# Editing an antibody Fv against an Mth938-like domain

The starting design was an antibody Fv modelled against an Mth938-like domain-containing protein. Every structure and binding effect described here was computed, not measured.

Target: MAGGGRPPRVEAYGFGEIVIDGRRYTSDVIIRPDGVLADWWRKEGHKLHLEDLDKALEAEPEVLVIGTGYSGLMKVPEEVQEALRERGLEVVVESTRRAWRTYNQLVDKGRRVVAAFHLTC

Starting design: VH: QVQLVQSGAEVRKPGASTKVSCKASGYTASTRAMHWVRQAPGQGLEWMGIIYLKTASPTYAQKLQGRVTMTRDTSTSTVYMELSSLRSEDTAVYYCARQPRMNPPSGRGLAYWGQGTLVTVSS VL: QSVLTQPSSVSGTPGQRVTISCSGSSSDIGYRRINWYQQLPGTAPKLLIYGNNERASGVPDRFSGSKSGTSASLAISGLQSEDEADYYCAAYSVLRMSVVFGGGTKLTVL

This is the structural model for those sequences.
């Protein structure tokens, strides 16, 4: 499915690093159809708050894929997930080891996907 | 089949309030939200707000913030829109509207509309 | 604050193809999905198109929608006298949890 420019594609992920369209990132990232935002900062490092996602929501996604870290240790409270669903989003919460593959699969199916990936623990 | 049936027409004085009801019938378990939209005589559609029925969590159009309250009664499958401090420019047909049971991810279309409630604010 | 702009009126003759435009700033329309509504005189609006280009149930295939950049369009082919109505575009924002309607277009069938 064609859009204005191709969505970014994740090529590889390991602890603390991710390769997207041939570029290596070593900080947490937001992946949007229009590009990658590096240095994704959160109010609490291991707990997601809804306000941490403003840059993701600006891209008006159909699906938000949240990667909770290599070991899945970032908490995504149920209240945050429900608030996202109330906005009309599909929400996927997985460890980043699984989430990056889920992101690629949804992009390949033509979905408008935004990803928010914690890269370390 | 889903039907949205609204309360009857009202005439109010400036400064008063109006409370319009919208009762859903048919398969209501699938809807999570109800929108309200109004249309002044000879004018276009104006979105007023949305209420999520599960959480009773409303979001209102900025223009109407402070004057509009949306509530629900899950036992009767009814939502309410109350508009206070009425002015003559609030004269309009008020509609409730909602999305289909299974909303496609690519859109938030309002497939079901109530019949409309005329609220007249006479000076 | 943001407004979707539609022409106030368009006209055509039976059998013609007409289009109704809907435009806004990149912040108003941008990536948002555009829906289209038909409103016949004295009736509630009826959903025609959702998600930019998907026809609602029961809508004939002579109605179609498209979107490119900051512009969306409703096309009606094989124009019929019963198509005389007001038409509205609308955009939904997940960030704002809100709907913005265009100003509406009156279609006259001559």

Numbering runs sequentially along each chain. Binder residues are marked VH or VL, and all others belong to the target.

VL made most of the initial contacts. In CDR-L3, VL Val94 lay against Glu60 and Leu89, VL Leu95 against Leu57 and Glu58, and VL Met97 against Arg87, with hydrogen bonds tying the loop to Glu60 and Arg87. In CDR-L1, VL Tyr31 rested on Ala59 and Arg112, and VL Arg32 formed a salt bridge with Glu60. From CDR-H2, VH Tyr52 reached the helical residue Glu86.

## Variant 1

Phenylalanine in place of VH Tyr52, with glycine in place of VL Arg32, was predicted to be neutral. VH Phe52 still leaned on Glu86 but lacked the hydroxyl that had bonded to its backbone. The Glu60 salt bridge also vanished, while VH Arg108 gained contact with Gly88. Neither lost bond appeared essential.

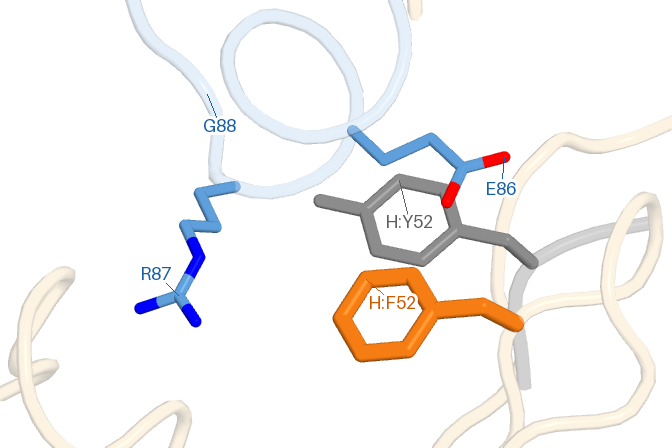
Phenylalanine in place of VH Tyr52 near Glu86, Arg87 and Gly88, with the old side chain gray, the new one orange and the target blue. Here and below, any dashes link polar atoms that lie close in one sampled model; the text goes by what most predictions agree on, which may be fewer bonds.

## Variant 2

With aspartate in place of VL Tyr92 and leucine in place of VL Val94, the design ranked worse. The leucine added contacts with Leu57, Pro61 and Arg87, and VH Arg108 paired with Glu60. However, the hydrogen bonds from VL Tyr92, VL Ser93 and VH Tyr52 disappeared. VL Asp92 grazed Glu60, so like charges may have contributed.

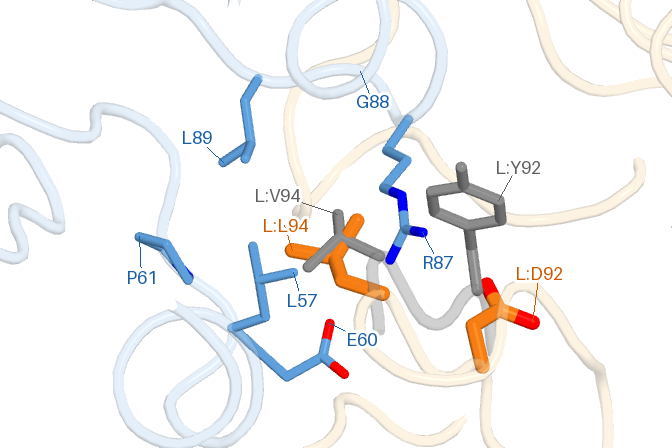
Aspartate in place of VL Tyr92 and leucine in place of VL Val94, near Glu60, Pro61 and Arg87.

## Variant 3

Combining phenylalanine in place of VH Tyr52 with isoleucine in place of VL Val94 left the ranking about the same. The ring stayed on Glu86 without its hydrogen bond. The isoleucine kept valine's backbone bonds and extended its packing to Pro61 and Arg87, suggesting room for a slightly larger aliphatic group.

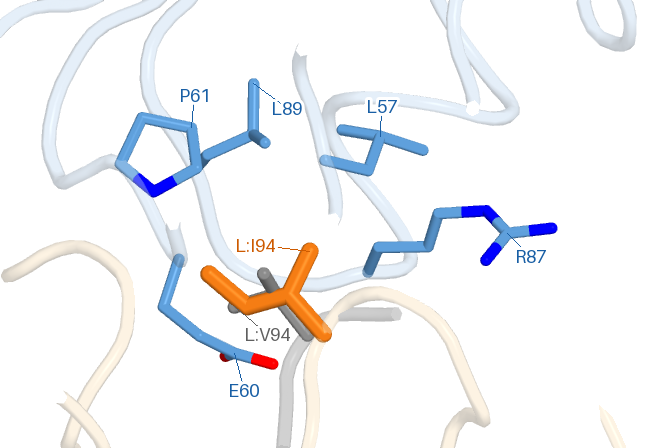
Isoleucine in place of VL Val94, among Glu60, Pro61, Arg87 and Leu89.

## Variant 4

Serine in place of VH Pro105 and tryptophan in place of VL Val94 were expected to reduce affinity sharply. No reliable binding arrangement emerged. The proline had made no lasting contact, whereas the valine sat closely between Glu60 and Leu89, so crowding by the indole was the likelier cause.

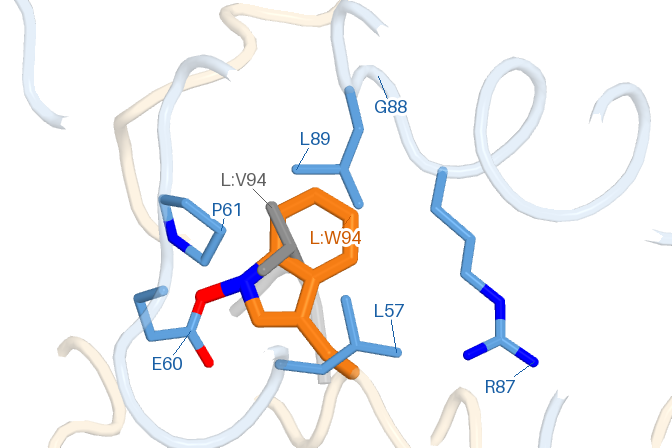
Tryptophan in place of VL Val94, with Glu60, Arg87 and Leu89.

## Variant 5

Asparagine in place of VH Pro105, alongside tryptophan in place of VL Met97, made little predicted difference. The asparagine only brushed Gly88 and Arg111. The tryptophan lay against Arg87 as methionine had, so its extra bulk found no new partner.

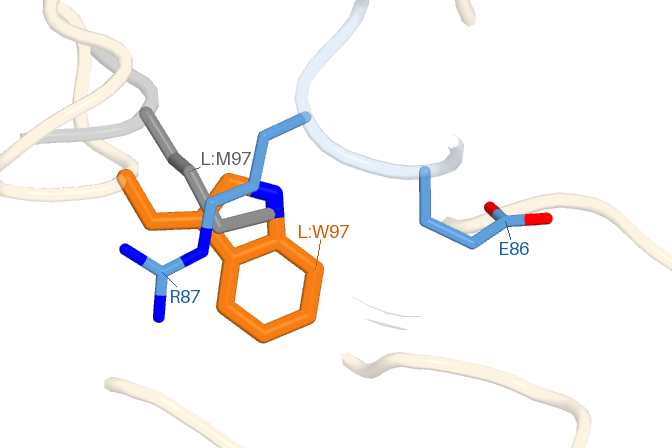
Tryptophan in place of VL Met97, beside Glu86 and Arg87.

## Variant 6

Histidine in place of VH Ser57 and alanine in place of VL Ser93 ranked far worse. The complex could not be modelled with confidence. Alanine removed the hydroxyl that had bonded to Glu60, while histidine enlarged a CDR-H2 position with no stable target contact. Either could have been responsible.

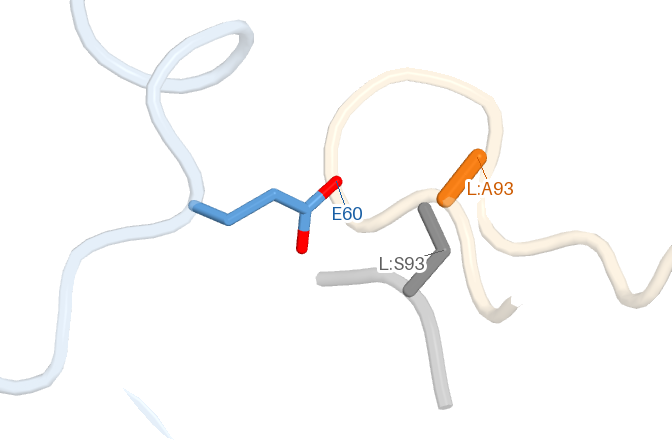
Alanine in place of VL Ser93, next to Glu60.

## Variant 7

Phenylalanine in place of VH Tyr52 and tyrosine in place of VH Lys54 were together predicted to be beneficial. VH Phe52 stayed on Glu86, and VH Tyr54 lightly touched the same residue, which lysine had not engaged. VH Arg108 gained a hydrogen bond to the Pro61 backbone. Since the phenylalanine had appeared in two neutral variants, the tyrosine was the more plausible contributor, though it was not tested alone. This became the parent sequence.

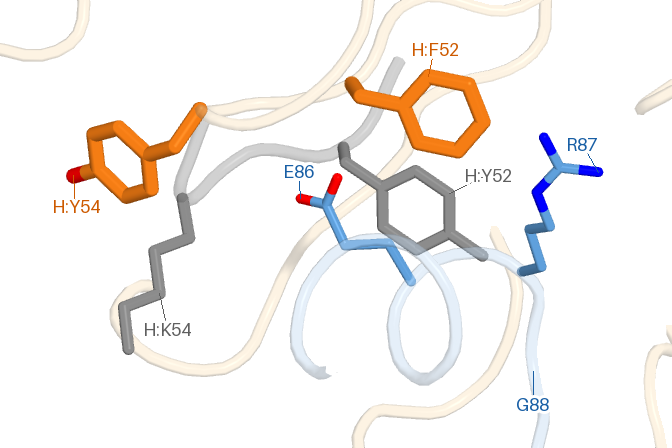
Phenylalanine in place of VH Tyr52 and tyrosine in place of VH Lys54, near Glu86 and Arg87.

## Variant 8

With tryptophan in place of VH Thr55 and aspartate in place of VL Arg32, the modelled interface deteriorated severely. No dependable placement was found. In the parent sequence, the threonine hydrogen-bonded to Glu86 and the arginine paired with Glu60. Glycine at VL 32 had been tolerated, so added bulk near Glu86 or repulsion from Glu60 seemed likelier causes than the missing salt bridge.

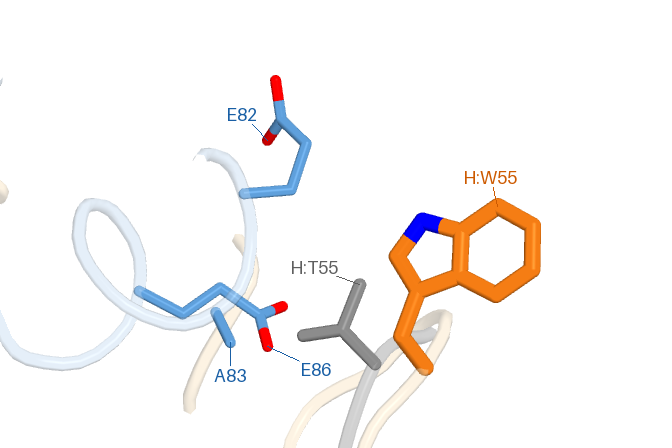
Tryptophan in place of VH Thr55, laid onto the earlier design's pose near Glu82, Ala83 and Glu86.

## Variant 9

Histidine in place of VL Ser93 plus tryptophan in place of VL Val94 was predicted to be strongly deleterious. The binder's position became uncertain. Two rings had replaced small residues that bonded to Glu60, probably overfilling this part of CDR-L3, as tryptophan may have done in variant 4.

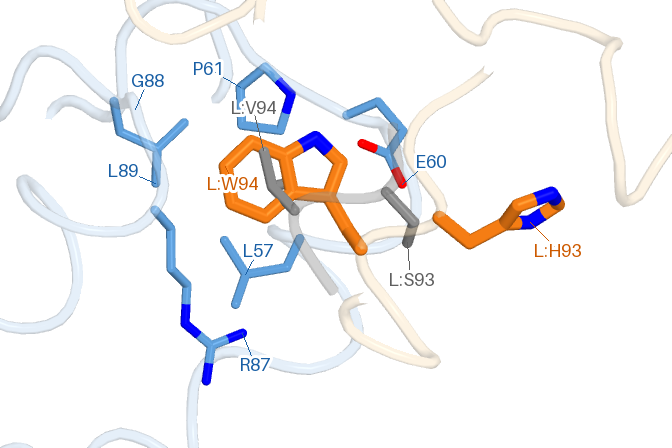
Histidine in place of VL Ser93 and tryptophan in place of VL Val94, laid onto the earlier design's pose near Glu60, Arg87 and Leu89.

## Variant 10

Asparagine in place of VH Arg108 and alanine in place of VL Met97 were expected to enhance affinity. The backbone partner of VH 108 switched from Pro61 to Arg87, and VH Pro105 settled against Gly88. The alanine only skimmed Arg87, the bond from VH Thr55 to Glu86 was lost, and VL Leu95 left Asp54. Shorter side chains may have let CDR-H3 sit closer. Both edits entered the parent sequence.

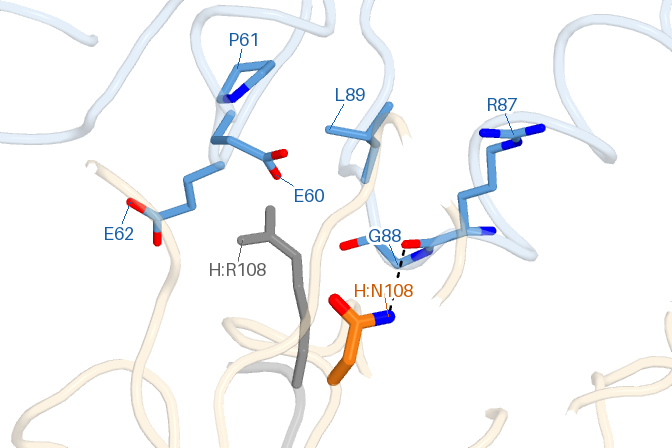
Asparagine in place of VH Arg108, with Pro61, Arg87 and Gly88.

## Variant 11

Histidine in place of VH Tyr54 and aspartate in place of VH Asn108 ranked level with the parent sequence. By now the tyrosine covered Glu82, Ala83 and Glu86; histidine kept both glutamates and the backbone bond to Glu86. The aspartate lost the Arg87 bond, and VH Pro105 left Gly88. New packing of VH Phe52 on Arg87 and VL Tyr31 on Glu60 may have compensated.

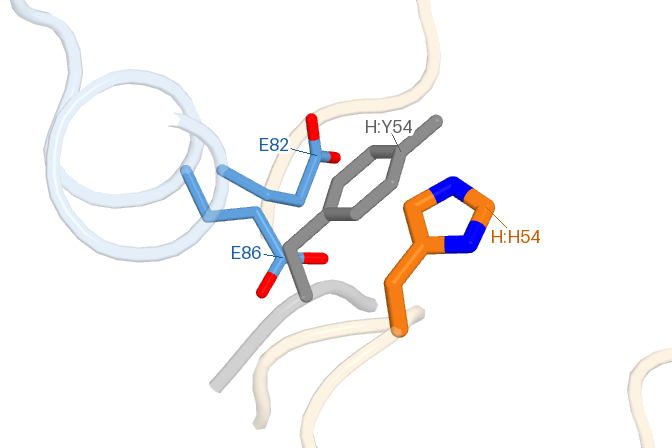
Histidine in place of VH Tyr54 near Glu82 and Glu86, with the old binder laid onto the new pose.

## Variant 12

Aspartate in place of VH Ala33, valine in place of VH Leu53 and proline in place of VL Arg33 ranked worse. The valine preserved a backbone bond to Glu86, and VH Thr55 gained bonds there, but the aspartate set a negative charge against that same glutamate. Proline gave up arginine's faint contacts with Pro61, Glu62 and Arg112, and VH Pro105 left Gly88. Repulsion or an altered CDR-L1 shape could have explained the decline.

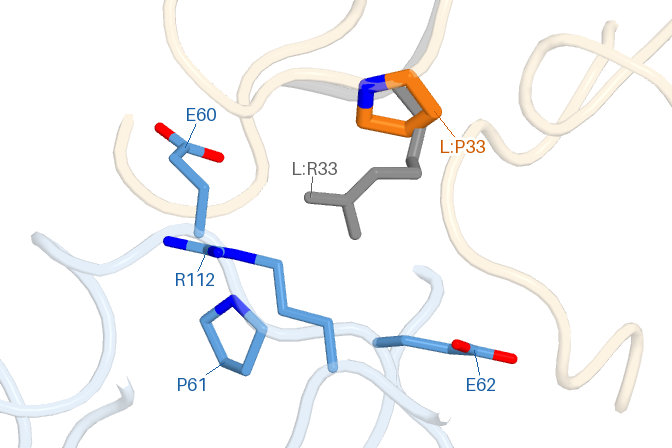
Proline in place of VL Arg33, near Glu60, Pro61, Glu62 and Arg112.

## Variant 13

With tyrosine in place of VH Arg32, glycine in place of VH Pro105 and leucine in place of VL Val94, the modelled interface improved. The tyrosine traded a bond to the Arg85 backbone for packing along Arg85 and Glu86, whose long side chains can support a ring. Glycine only grazed Glu62 and Gly88. The leucine kept its backbone bonds and shifted from Leu57 and Leu89 toward Pro61 and Arg87.

VH Phe52 reached Arg87 and VH Thr55 bonded to Glu86 again, while VL Leu95 left Glu58. VL Ser93 lost its Glu60 bond, which was evidently dispensable here. No edit could be credited individually, and all three joined the parent sequence.

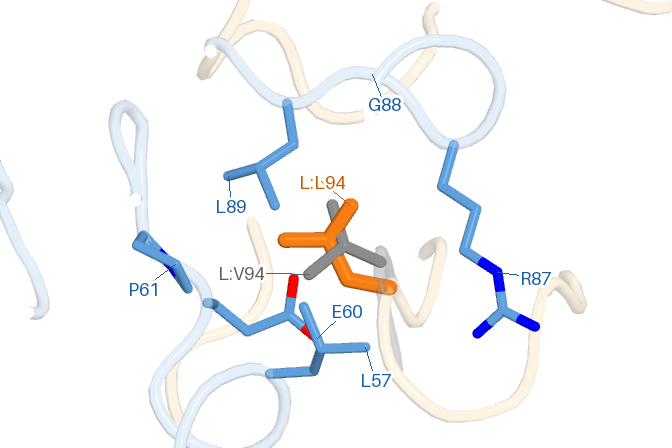
Leucine in place of VL Val94, among Glu60, Pro61, Arg87 and Leu89.

## Variant 14

Isoleucine in place of VH Thr31, lysine in place of VH Thr55 and aspartate in place of VL Arg32 were expected to reduce affinity greatly. No credible complex resulted. VH Thr31 had been peripheral, but VH Thr55 had bonded to Glu86 through both backbone and side chain. As in variant 8, replacing it coincided with putting an acid near Glu60, so the two effects could not be separated.

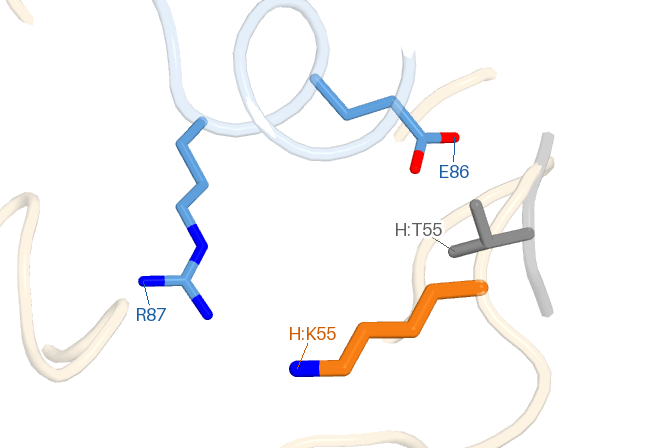
Lysine in place of VH Thr55, laid onto the earlier design's pose beside Glu86 and Arg87.

## Variant 15

Phenylalanine in place of VH Tyr32, arginine in place of VH Asn108 and serine in place of VL Leu95 ranked far worse. The phenylalanine kept tyrosine's contacts, while arginine lost asparagine's light touch on Arg87 and Gly88. Serine retained Leu57 and bonded to Glu60, but surrendered leucine's packing on Asp54 and its backbone bond to Arg87.

VH Ala33 and VH Tyr54 gained contacts, whereas VH Phe52, VH Thr55 and VL Tyr31 lost some. Shrinking the leucine may have loosened an anchor and shifted the whole interface.

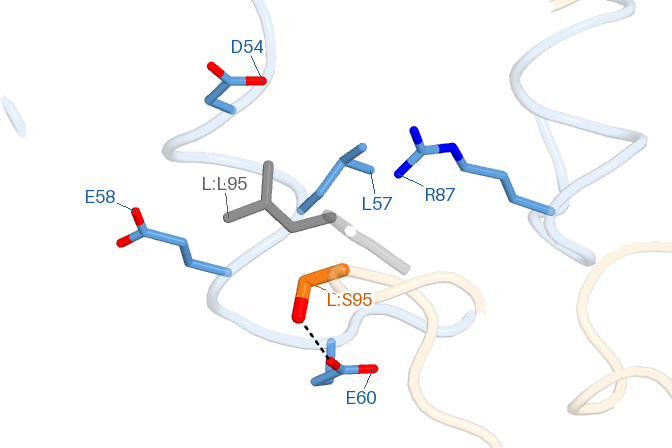
Serine in place of VL Leu95, with Asp54, Leu57, Glu60 and Arg87.

## The resulting design

Variant 13 was the best overall and ranked far better than the start, with a confidently predicted interface. It carried VH Tyr32, Phe52, Tyr54, Gly105 and Asn108, together with VL Leu94 and Ala97.

Final design: VH: QVQLVQSGAEVRKPGASTKVSCKASGYTASTYAMHWVRQAPGQGLEWMGIIFLYTASPTYAQKLQGRVTMTRDTSTSTVYMELSSLRSEDTAVYYCARQPRMNPGSGNGLAYWGQGTLVTVSS VL: QSVLTQPSSVSGTPGQRVTISCSGSSSDIGYRRINWYQQLPGTAPKLLIYGNNERASGVPDRFSGSKSGTSASLAISGLQSEDEADYYCAAYSLLRASVVFGGGTKLTVL

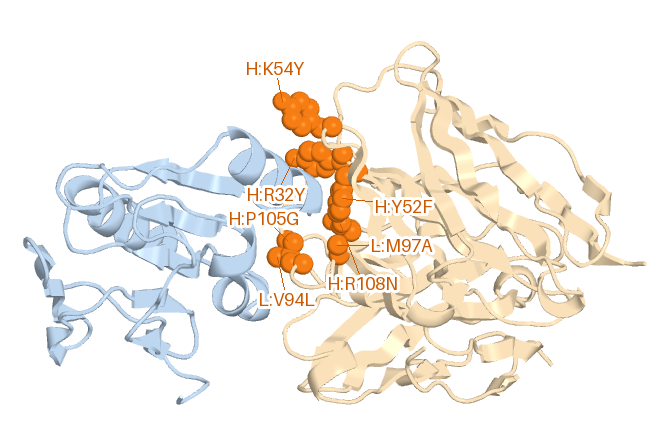
The whole final complex, with the target pale blue, the binder pale orange and side chains that differ from the start as orange spheres.

## What the target wants from a binder

The predictions favored a grip on two neighboring patches. Along the helix from Glu82 to Arg87, they favored rings at VH 32, 52 and 54, with the backbone of VH 53 to 55 and the VH Thr55 hydroxyl bonding to Glu86.

Around Glu60 and Arg87, they favored medium-sized aliphatic residues at VL 94 and 95, held by backbone hydrogen bonds, and tyrosines at VL 31 and 92. VL Arg32 complemented Glu60, although its salt bridge seemed optional. VL 97 accepted both small and large side chains.

The predictions disfavored variants with acids near Glu60 or Glu86, tryptophan at VL 94, long or bulky residues at VH 55, replacements of VL Ser93, or serine at VL 95. Because edits always came in combination, these preferences remain inferences.